A nanobody against a GIY-YIG domain-containing protein

A tryptophan on one of the target's helices sits at the heart of this site, with hydrophobic strand residues to one side and the C-terminal tail to the other. The target is a GIY-YIG domain-containing protein from Pseudonocardiaceae, possibly just one domain of it. All structures and outcomes here are model predictions, and none comes from an experiment.

Target sequence: MSVYAYLVCDKNKRFMYLGKPVRDEDDSINRFSAGPGSNSANVELTKSLWKFLADNADGTFRVVYDHGREFDMITENYVEIGNDAIGAIDFPDYIRDWHG

Starting nanobody: QVQLVESGGGSVQAGGSLRLSCAASGTTSNFMLMGWFRQAPGKEREGVAALFVSSGTTYYADSVKGRFTVSLDNAKNTVYLQMNSLKPEDTALYYCAAFVLHEISEDGTLLILYWGQGTQVTVSA

Co-folded model of the target and the binder:
């Protein structure tokens, strides 16, 4: 079973794909994994996360899971980063002109 | 609560080197990312370098690749930025940033971004 995590900034009403939680032996979260995709996908997510932190530095962040109660409200009302659906911004477009 | 204290800034001539340090203190063992941003007067803040703690993966802005190296001493919760071949364009206030994972029991996980106060780097021609 896969559970996908999203990083949410409520102040700016933006959220982005973060990956699947990877847990240590003590059940604490070690990292988030985007899976075994290509190197370019991992670079895009990493660069997008770095940009997302810069863009939303004046806000706070929380993790929301795709099976959580509030996920539908967020997907309906916030702008998604890292999805190619209508109304979202995919990673390549998000980072296109950002150099660091 | 995490506090970040930068040090190592200063003035140097072009071509010189500086090493910035950022010590994290407070209650935490779950740093997801530590890194550096910078902001020059009249410019937007930009990301410089980041290190993802568990994987060791690093990211560098295009303008600093090959000249800057980010590293971490886990035992001291301290991230470093080694800056070589400095250029006047590197002049900025450099901020440490730490993205810290806080697990709140069964229901939640918070990722909190902490910022340092900044340390000035000035590179003269």
């Amino acid at each position: 079973m896969s559970v996908y995590a999203y990083l949410v900034c409520d102040k700016n009403k933006r959220f982005m794909y973060l990956g699947k939680p990877v847990r240590d032996e003590d059940d604490s979260i070690n990292r988030f994994s985007a899976g075994p995709g290509s190197n370019s996908a991992n670079v895009e997510l990493t660069k997008s996360l770095w940009k997302f932190l810069a863009d939303n530095a004046d806000g706070t962040f929380r993790v929301v899971y795709d099976h959580g109660r509030e996920f539908d409200m967020i997907t309906e009302n916030y702008v998604e980063i890292g999805n190619d659906a209508i109304g979202a911004i995919d990673f390549p477009d998000y980072i296109r002109d950002w150099h660091g | 609560q995490v506090q970040l204290v930068e040090s190592g800034g200063g003035s140097v001539q072009a071509g010189g080197s500086l090493r910035l340090s950022c010590a994290a203190s407070g209650t935490t063992s779950n740093f997801m990312l530590m890194g550096w941003f910078r902001q020059a007067p009249g410019k937007e803040r930009e990301g410089v370098a980041a290190l993802f703690v568990s994987s060791g993966t690093t990211y560098y802005a295009d303008s600093v690749k090959g000249r800057f190296t980010v590293s971490l001493d886990n035992a001291k919760n301290t991230v470093y930025l080694q800056m070589n071949s400095l250029k006047p364009e590197d002049t900025a206030l450099y901020y440490c940033a730490a993205f810290v994972l806080h697990e709140i029991s069964e229901d939640g996980t918070l990722l909190i971004l902490y910022w340092g106060q900044g340390t000035q780097v000035t590179v003269s021609a």

Numbering is sequential along each chain, with no antibody scheme applied. The tryptophan is target W50, initially surrounded by binder L33, F37, A50 and Y59, while CDR3 lies across target L7, L53, F61 and V63. Each mutant is built on and compared with the reference, meaning the best design so far.

Mutant 1. L110E puts an acid in CDR3, where the leucine rests against target R62. The mutant ranks lower and is not kept. The model cannot place it with confidence, so there are no new contacts to read. Glutamate could in principle pair with arginine, but leucine's contact with the nonpolar stem of that side chain may be worth more.

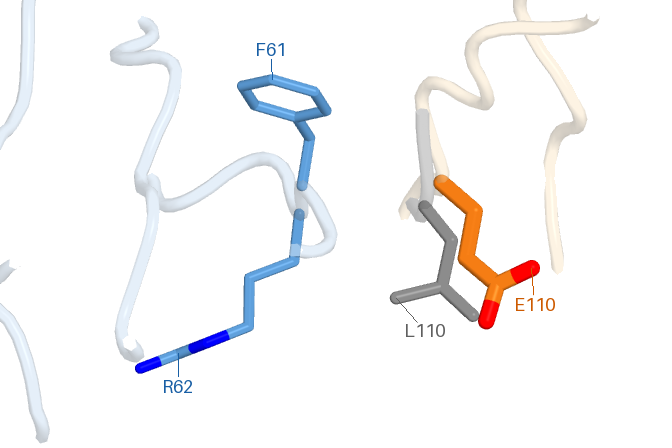
L110E near target F61 and R62, with the old side chain gray, the new one orange and target residues blue. The close-ups each come from a single predicted structure, whose polar contacts are dashed; only those that persist from model to model count as bonds in the text.

Mutant 2. L113Y replaces a CDR3 leucine that touches target L53 and F61. It comes out behind in the prediction, leaving the reference unchanged. The pose is again uncertain. A rigid ring with a polar tip may suit this hydrophobic patch less well than leucine does.

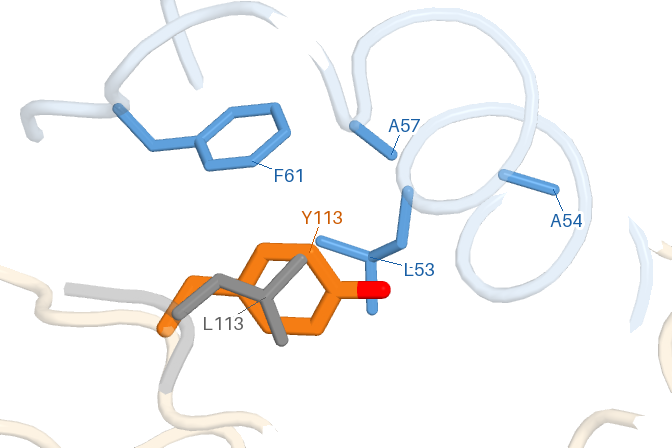
L113Y beside target L53, A54, A57 and F61.

Mutant 3. T57V changes a CDR2 threonine with no lasting target contact, and F99L shrinks a CDR3 residue lying against target L7, L53 and F61. Predicted affinity is higher, and both swaps enter the reference. V57 meets target N42 and V43, while L99 retains only L53. Binder Y59 also reaches target W98. Trading a hydroxyl for a methyl plausibly suits V43, and leucine may relieve crowding, but neither swap can be credited separately.

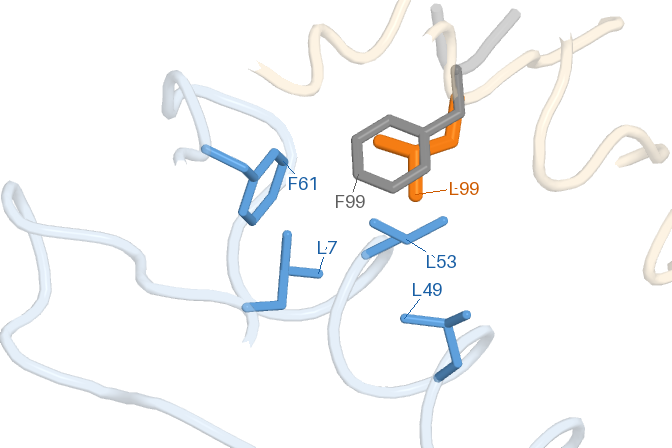
F99L among target L7, L49, L53 and F61.

Mutant 4. L111M alters the CDR3 leucine that contacts target L7, L18 and V63. This mutant is expected to be a much stronger binder and becomes the reference. Methionine keeps L7 and V63, exchanges L18 for target F32, and makes a backbone-to-backbone hydrogen bond with target F61. Its longer, unbranched side chain probably fits among these hydrophobic residues while letting the binder's main chain settle against the target strand.

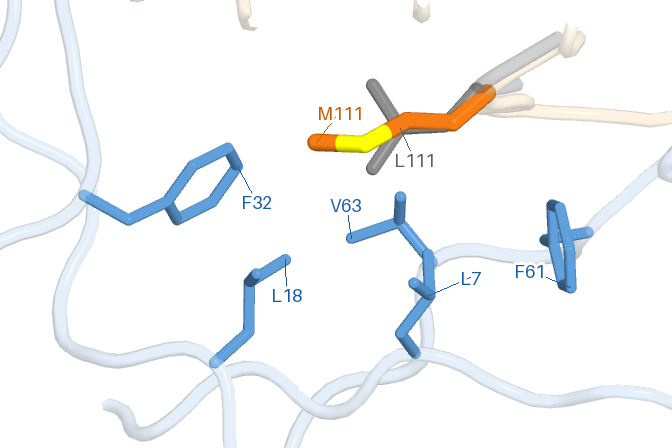
L111M with target L7, L18, F32, F61 and V63.

Mutant 5. L101M and L110E are combined in CDR3, where L101 touches target I29 and L110 touches target T60 and R62. The pair ranks lower and is dropped. M101 holds I29 and adds target F32, but E110 only grazes target F61 and R62, forming no salt bridge. Since L110E also lost ground alone, it is the likelier cause, and the effect of M101 remains open.

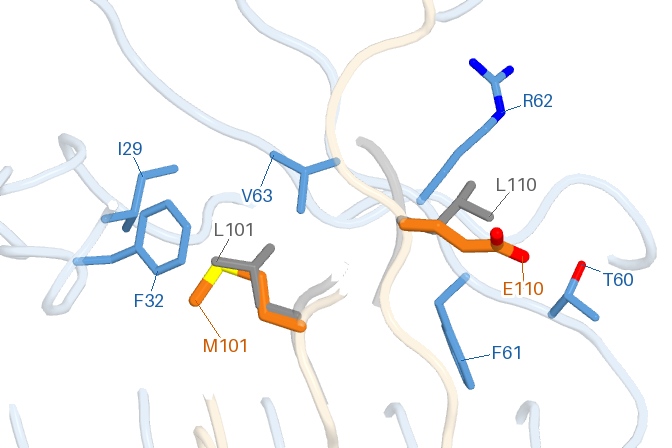
L110E and L101M with target I29, F32, T60, F61, R62 and V63.

Mutant 6. E103T accompanies L113Y, both in CDR3. In this reference, E103 makes a salt bridge with target R23 and both touches target I29 and hydrogen-bonds to its backbone. L113 lies against target L53 and A57, with a main-chain hydrogen bond to target G59. Predicted affinity is far lower, so neither swap is kept. No reliable pose emerges. Threonine cannot supply the salt bridge, which may compound the cost already seen with Y113.

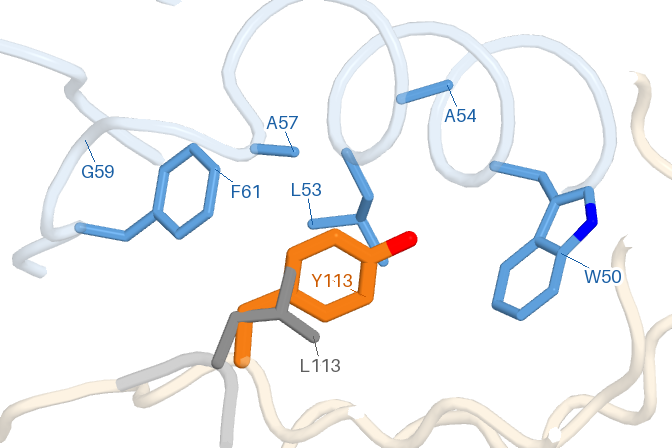
L113Y near target W50, L53, A54, A57, G59 and F61.

Mutant 7. L33F enlarges a CDR1 leucine that touches target W50 and L53, and L113Y again replaces the leucine beside target L53 and A57. The mutant falls far behind in the prediction and is set aside. F33 keeps L53 but loses W50. Y113 contacts L53, A57 and target F61, yet the main-chain bond to target G59 disappears, as does the bond from binder W115 to the backbone of A57. The added rings may wedge the surfaces apart, though their shares of the loss are unresolved.

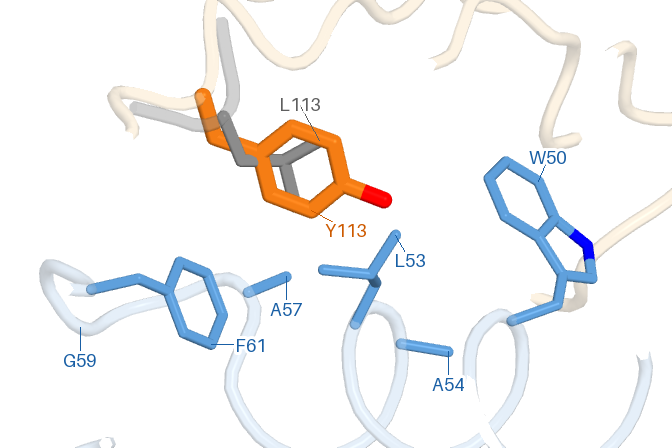
L113Y with target W50, L53, A54, A57, G59 and F61.

Mutant 8. F52Y adds a hydroxyl to the CDR2 ring that rests on target T46 and L49. It ranks higher and is carried forward. Tyrosine stays on L49 and gains a hydrogen bond to the backbone of target F32, while binder V57 recovers contacts with target N42 and V43 that had lapsed in mutant 4. The likely benefit is a polar anchor added to a ring that still packs.

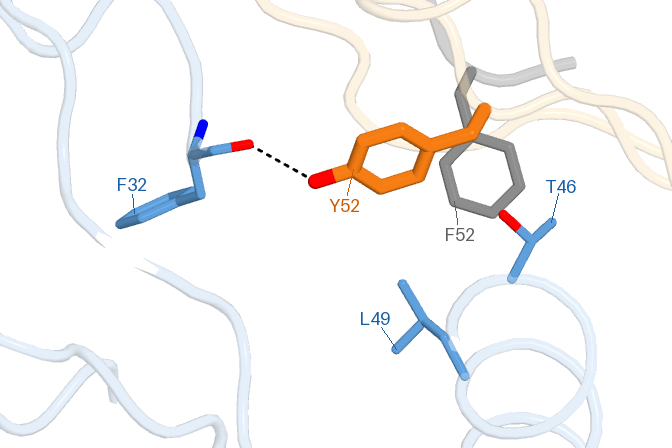
F52Y beside target F32, T46 and L49.

Mutant 9. G35D gives a charged side chain to a CDR1 glycine that only brushes target W50. The expected result is a much weaker binder, and glycine stays. Aspartate makes only marginal contact with W50 and target L53, and binder L33 loses its hold on W50. A carboxylate in this hydrophobic space probably sheds water without adequate compensation and crowds the tryptophan.

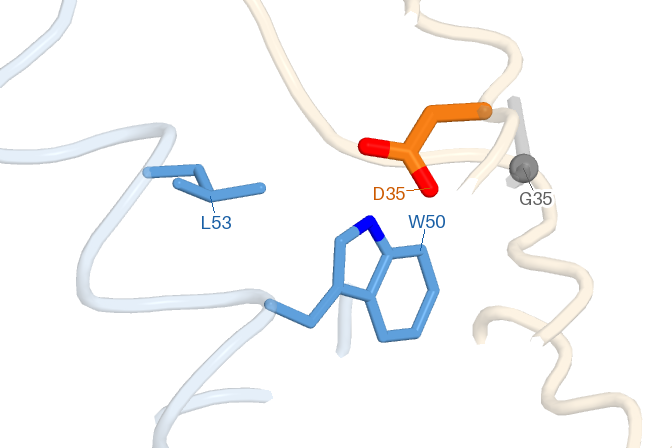
G35D near target W50 and L53.

Mutant 10. S54G and T58I both change CDR2, where S54 leans on target R31 and T58 is in faint contact with target V43. The mutant comes out ahead in the prediction, and the reference takes both swaps. G54 hydrogen-bonds to R31 through its backbone, while I58 remains just as loosely engaged. Binder W36 gains a backbone hydrogen bond to target W50, binder F37 reaches target W98, and binder Y52 bonds to the backbone of target L18. Glycine may let the loop seat more closely, although a contribution from I58 cannot be excluded.

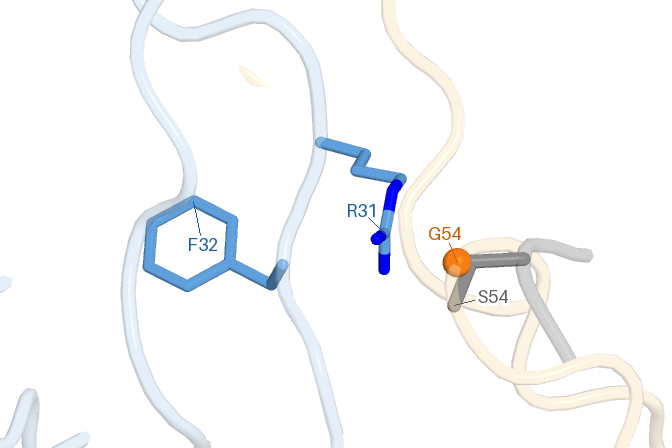
S54G next to target R31 and F32.

Mutant 11. G54Y replaces the CDR2 glycine bonded to target R31, and L99N replaces the CDR3 leucine that contacts target L7 and L53. This combination ranks far lower and is discarded. The model finds no convincing pose. Tyrosine could obstruct the close approach of CDR2, asparagine brings a polar amide into a hydrophobic patch, and either could account for the drop.

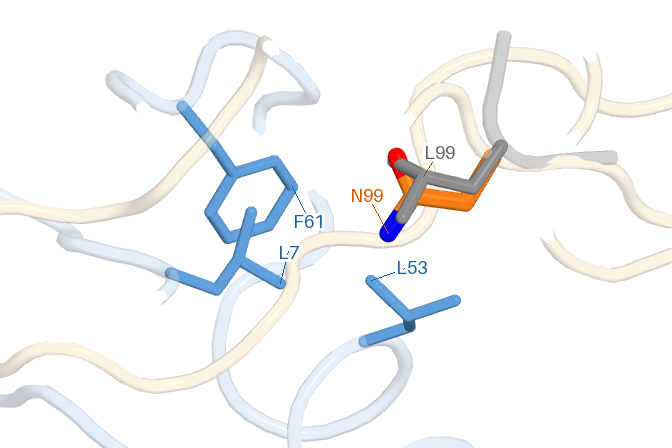
L99N with target L7, L53 and F61, shown by laying the mutant onto the earlier design's pose.

Mutant 12. E103L removes the charge from a CDR3 residue that now touches only target I29. Predicted affinity is about the same, and the reference keeps glutamate. L103 just skims I29, and binder L101 shifts from I29 to target N30. The acid appears dispensable in this background, which cautions against blaming the loss in mutant 6 on the missing salt bridge.

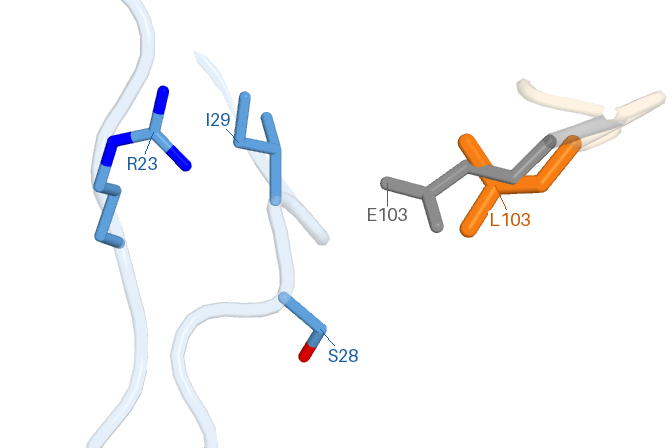
E103L near target R23, S28 and I29.

Mutant 13. L99H changes only the CDR3 leucine lying against target L7 and L53. It comes out far behind in the prediction, so leucine remains. Histidine keeps L53 but loses L7. Farther away, the bond from binder W36 to target W50 and the contact of binder F37 with target W98 are lost. A polar ring seems poorly matched to these leucines, consistent with the asparagine in mutant 11.

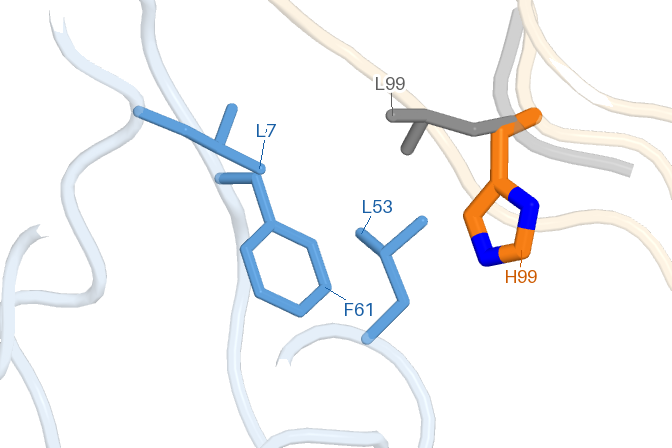
L99H among target L7, L53 and F61.

Mutant 14. G35T and G54A add side chains to the CDR1 glycine skirting target W50 and the CDR2 glycine bonded to target R31. The mutant is expected to be a weaker binder and is not retained. T35 hydrogen-bonds to W50, but binder L33 and W36 lose their interactions with it. A54 touches R31 without the backbone bond, and binder D62 picks up target H99. The new contacts apparently fail to repay those displaced, perhaps because one or both glycine sites have little spare room.

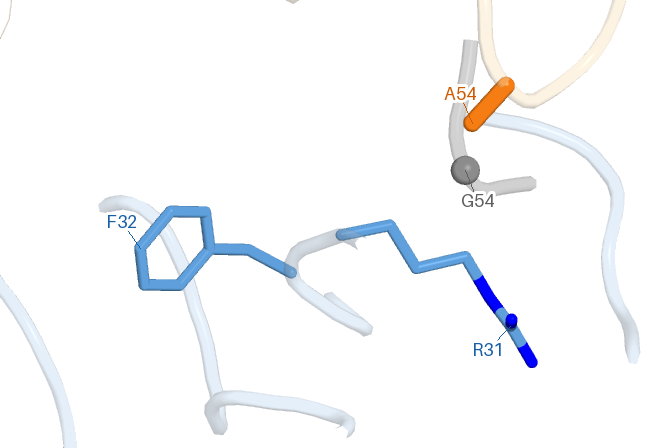
G54A beside target R31 and F32.

Mutant 15. Y52I and Y59E remove two aromatic rings from CDR2. Y52 contacts target F32, S33, A34 and L49 and bonds to the backbones of target L18 and S33, while Y59 spans target T46, K47, W50, W98 and G100. Predicted affinity is lower, and both tyrosines stay. I52 touches only T46. E59 keeps T46, K47 and W50, but forms no salt bridge with the lysine and no longer reaches the tail. Lost hydrogen bonds and reduced coverage are both plausible causes.

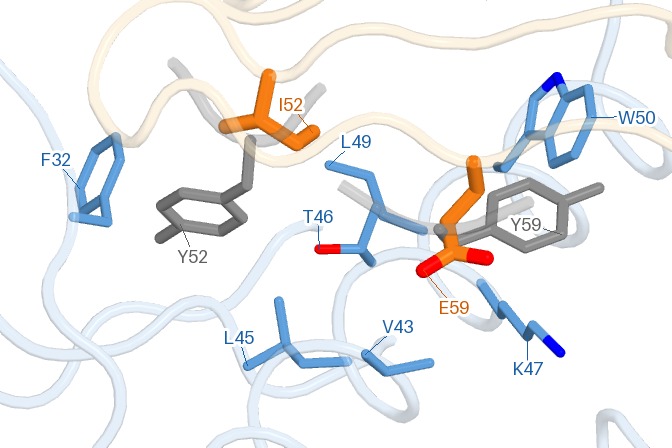
Y52I and Y59E with target F32, V43, L45, T46, K47, L49 and W50.

Mutant 16. A50V enlarges the CDR2 alanine that sits against target W50, and L110S shortens a CDR3 leucine now only lightly touching target F61 and R62. The mutant ranks far lower, and the reference stands. V50 still meets W50, whereas S110 has no persistent contact. Binder W36 loses its bond to W50, and binder Y52 its bond to target L18. Valine may push the binder off the tryptophan, but the cost of serine cannot be separated out.

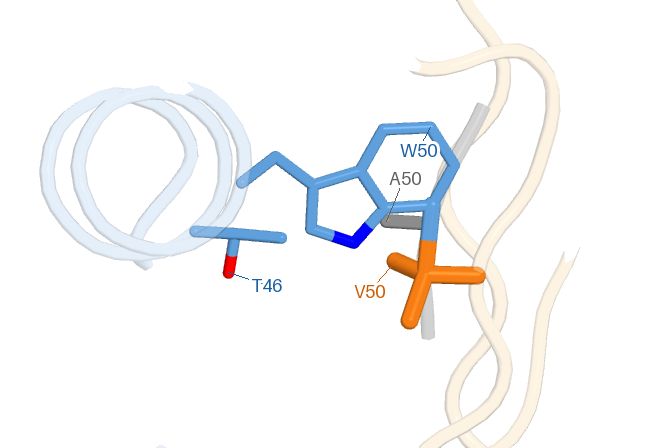
A50V against target T46 and W50.

The best design overall is mutant 10, carrying F52Y, S54G, T57V, T58I, F99L and L111M. It ranks far higher than the starting nanobody, and its interface is predicted with confidence.

Final nanobody: QVQLVESGGGSVQAGGSLRLSCAASGTTSNFMLMGWFRQAPGKEREGVAALYVGSGVIYYADSVKGRFTVSLDNAKNTVYLQMNSLKPEDTALYYCAALVLHEISEDGTLMILYWGQGTQVTVSA

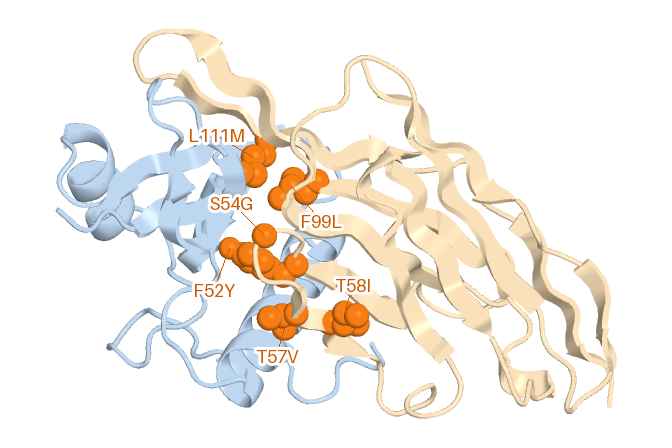
The final complex, with the target pale blue, the binder pale orange and side chains that differ from the start as orange spheres.

Around target W50, the predictions favor a close hydrophobic enclosure formed by binder L33, F37 and Y59, with small residues at binder G35 and A50 leaving room for the ring. Aspartate at 35 is strongly disfavored, and enlarging 33 or 50 also loses ground, although only paired swaps test this.

On the patch formed by target L7, F32, L53, F61 and V63, they favor flexible nonpolar side chains in CDR3: methionine at 111, the largest gain from a single swap, and leucine at 99 and 113. Polar residues at 99 and tyrosine at 113 are best avoided. Leucine at 110 fares better than glutamate despite nearby target R62, while 103 accepts either.

In CDR2, the predictions favor tyrosine at 52, which both packs and hydrogen-bonds to the target backbone. Glycine at 54 beside target R31 and valine at 57 against target V43 have more tentative support, since each arrives with another swap. Overall, the modelled site prefers snug hydrophobic packing secured by backbone hydrogen bonds, with no added bulk or charge next to its central tryptophan.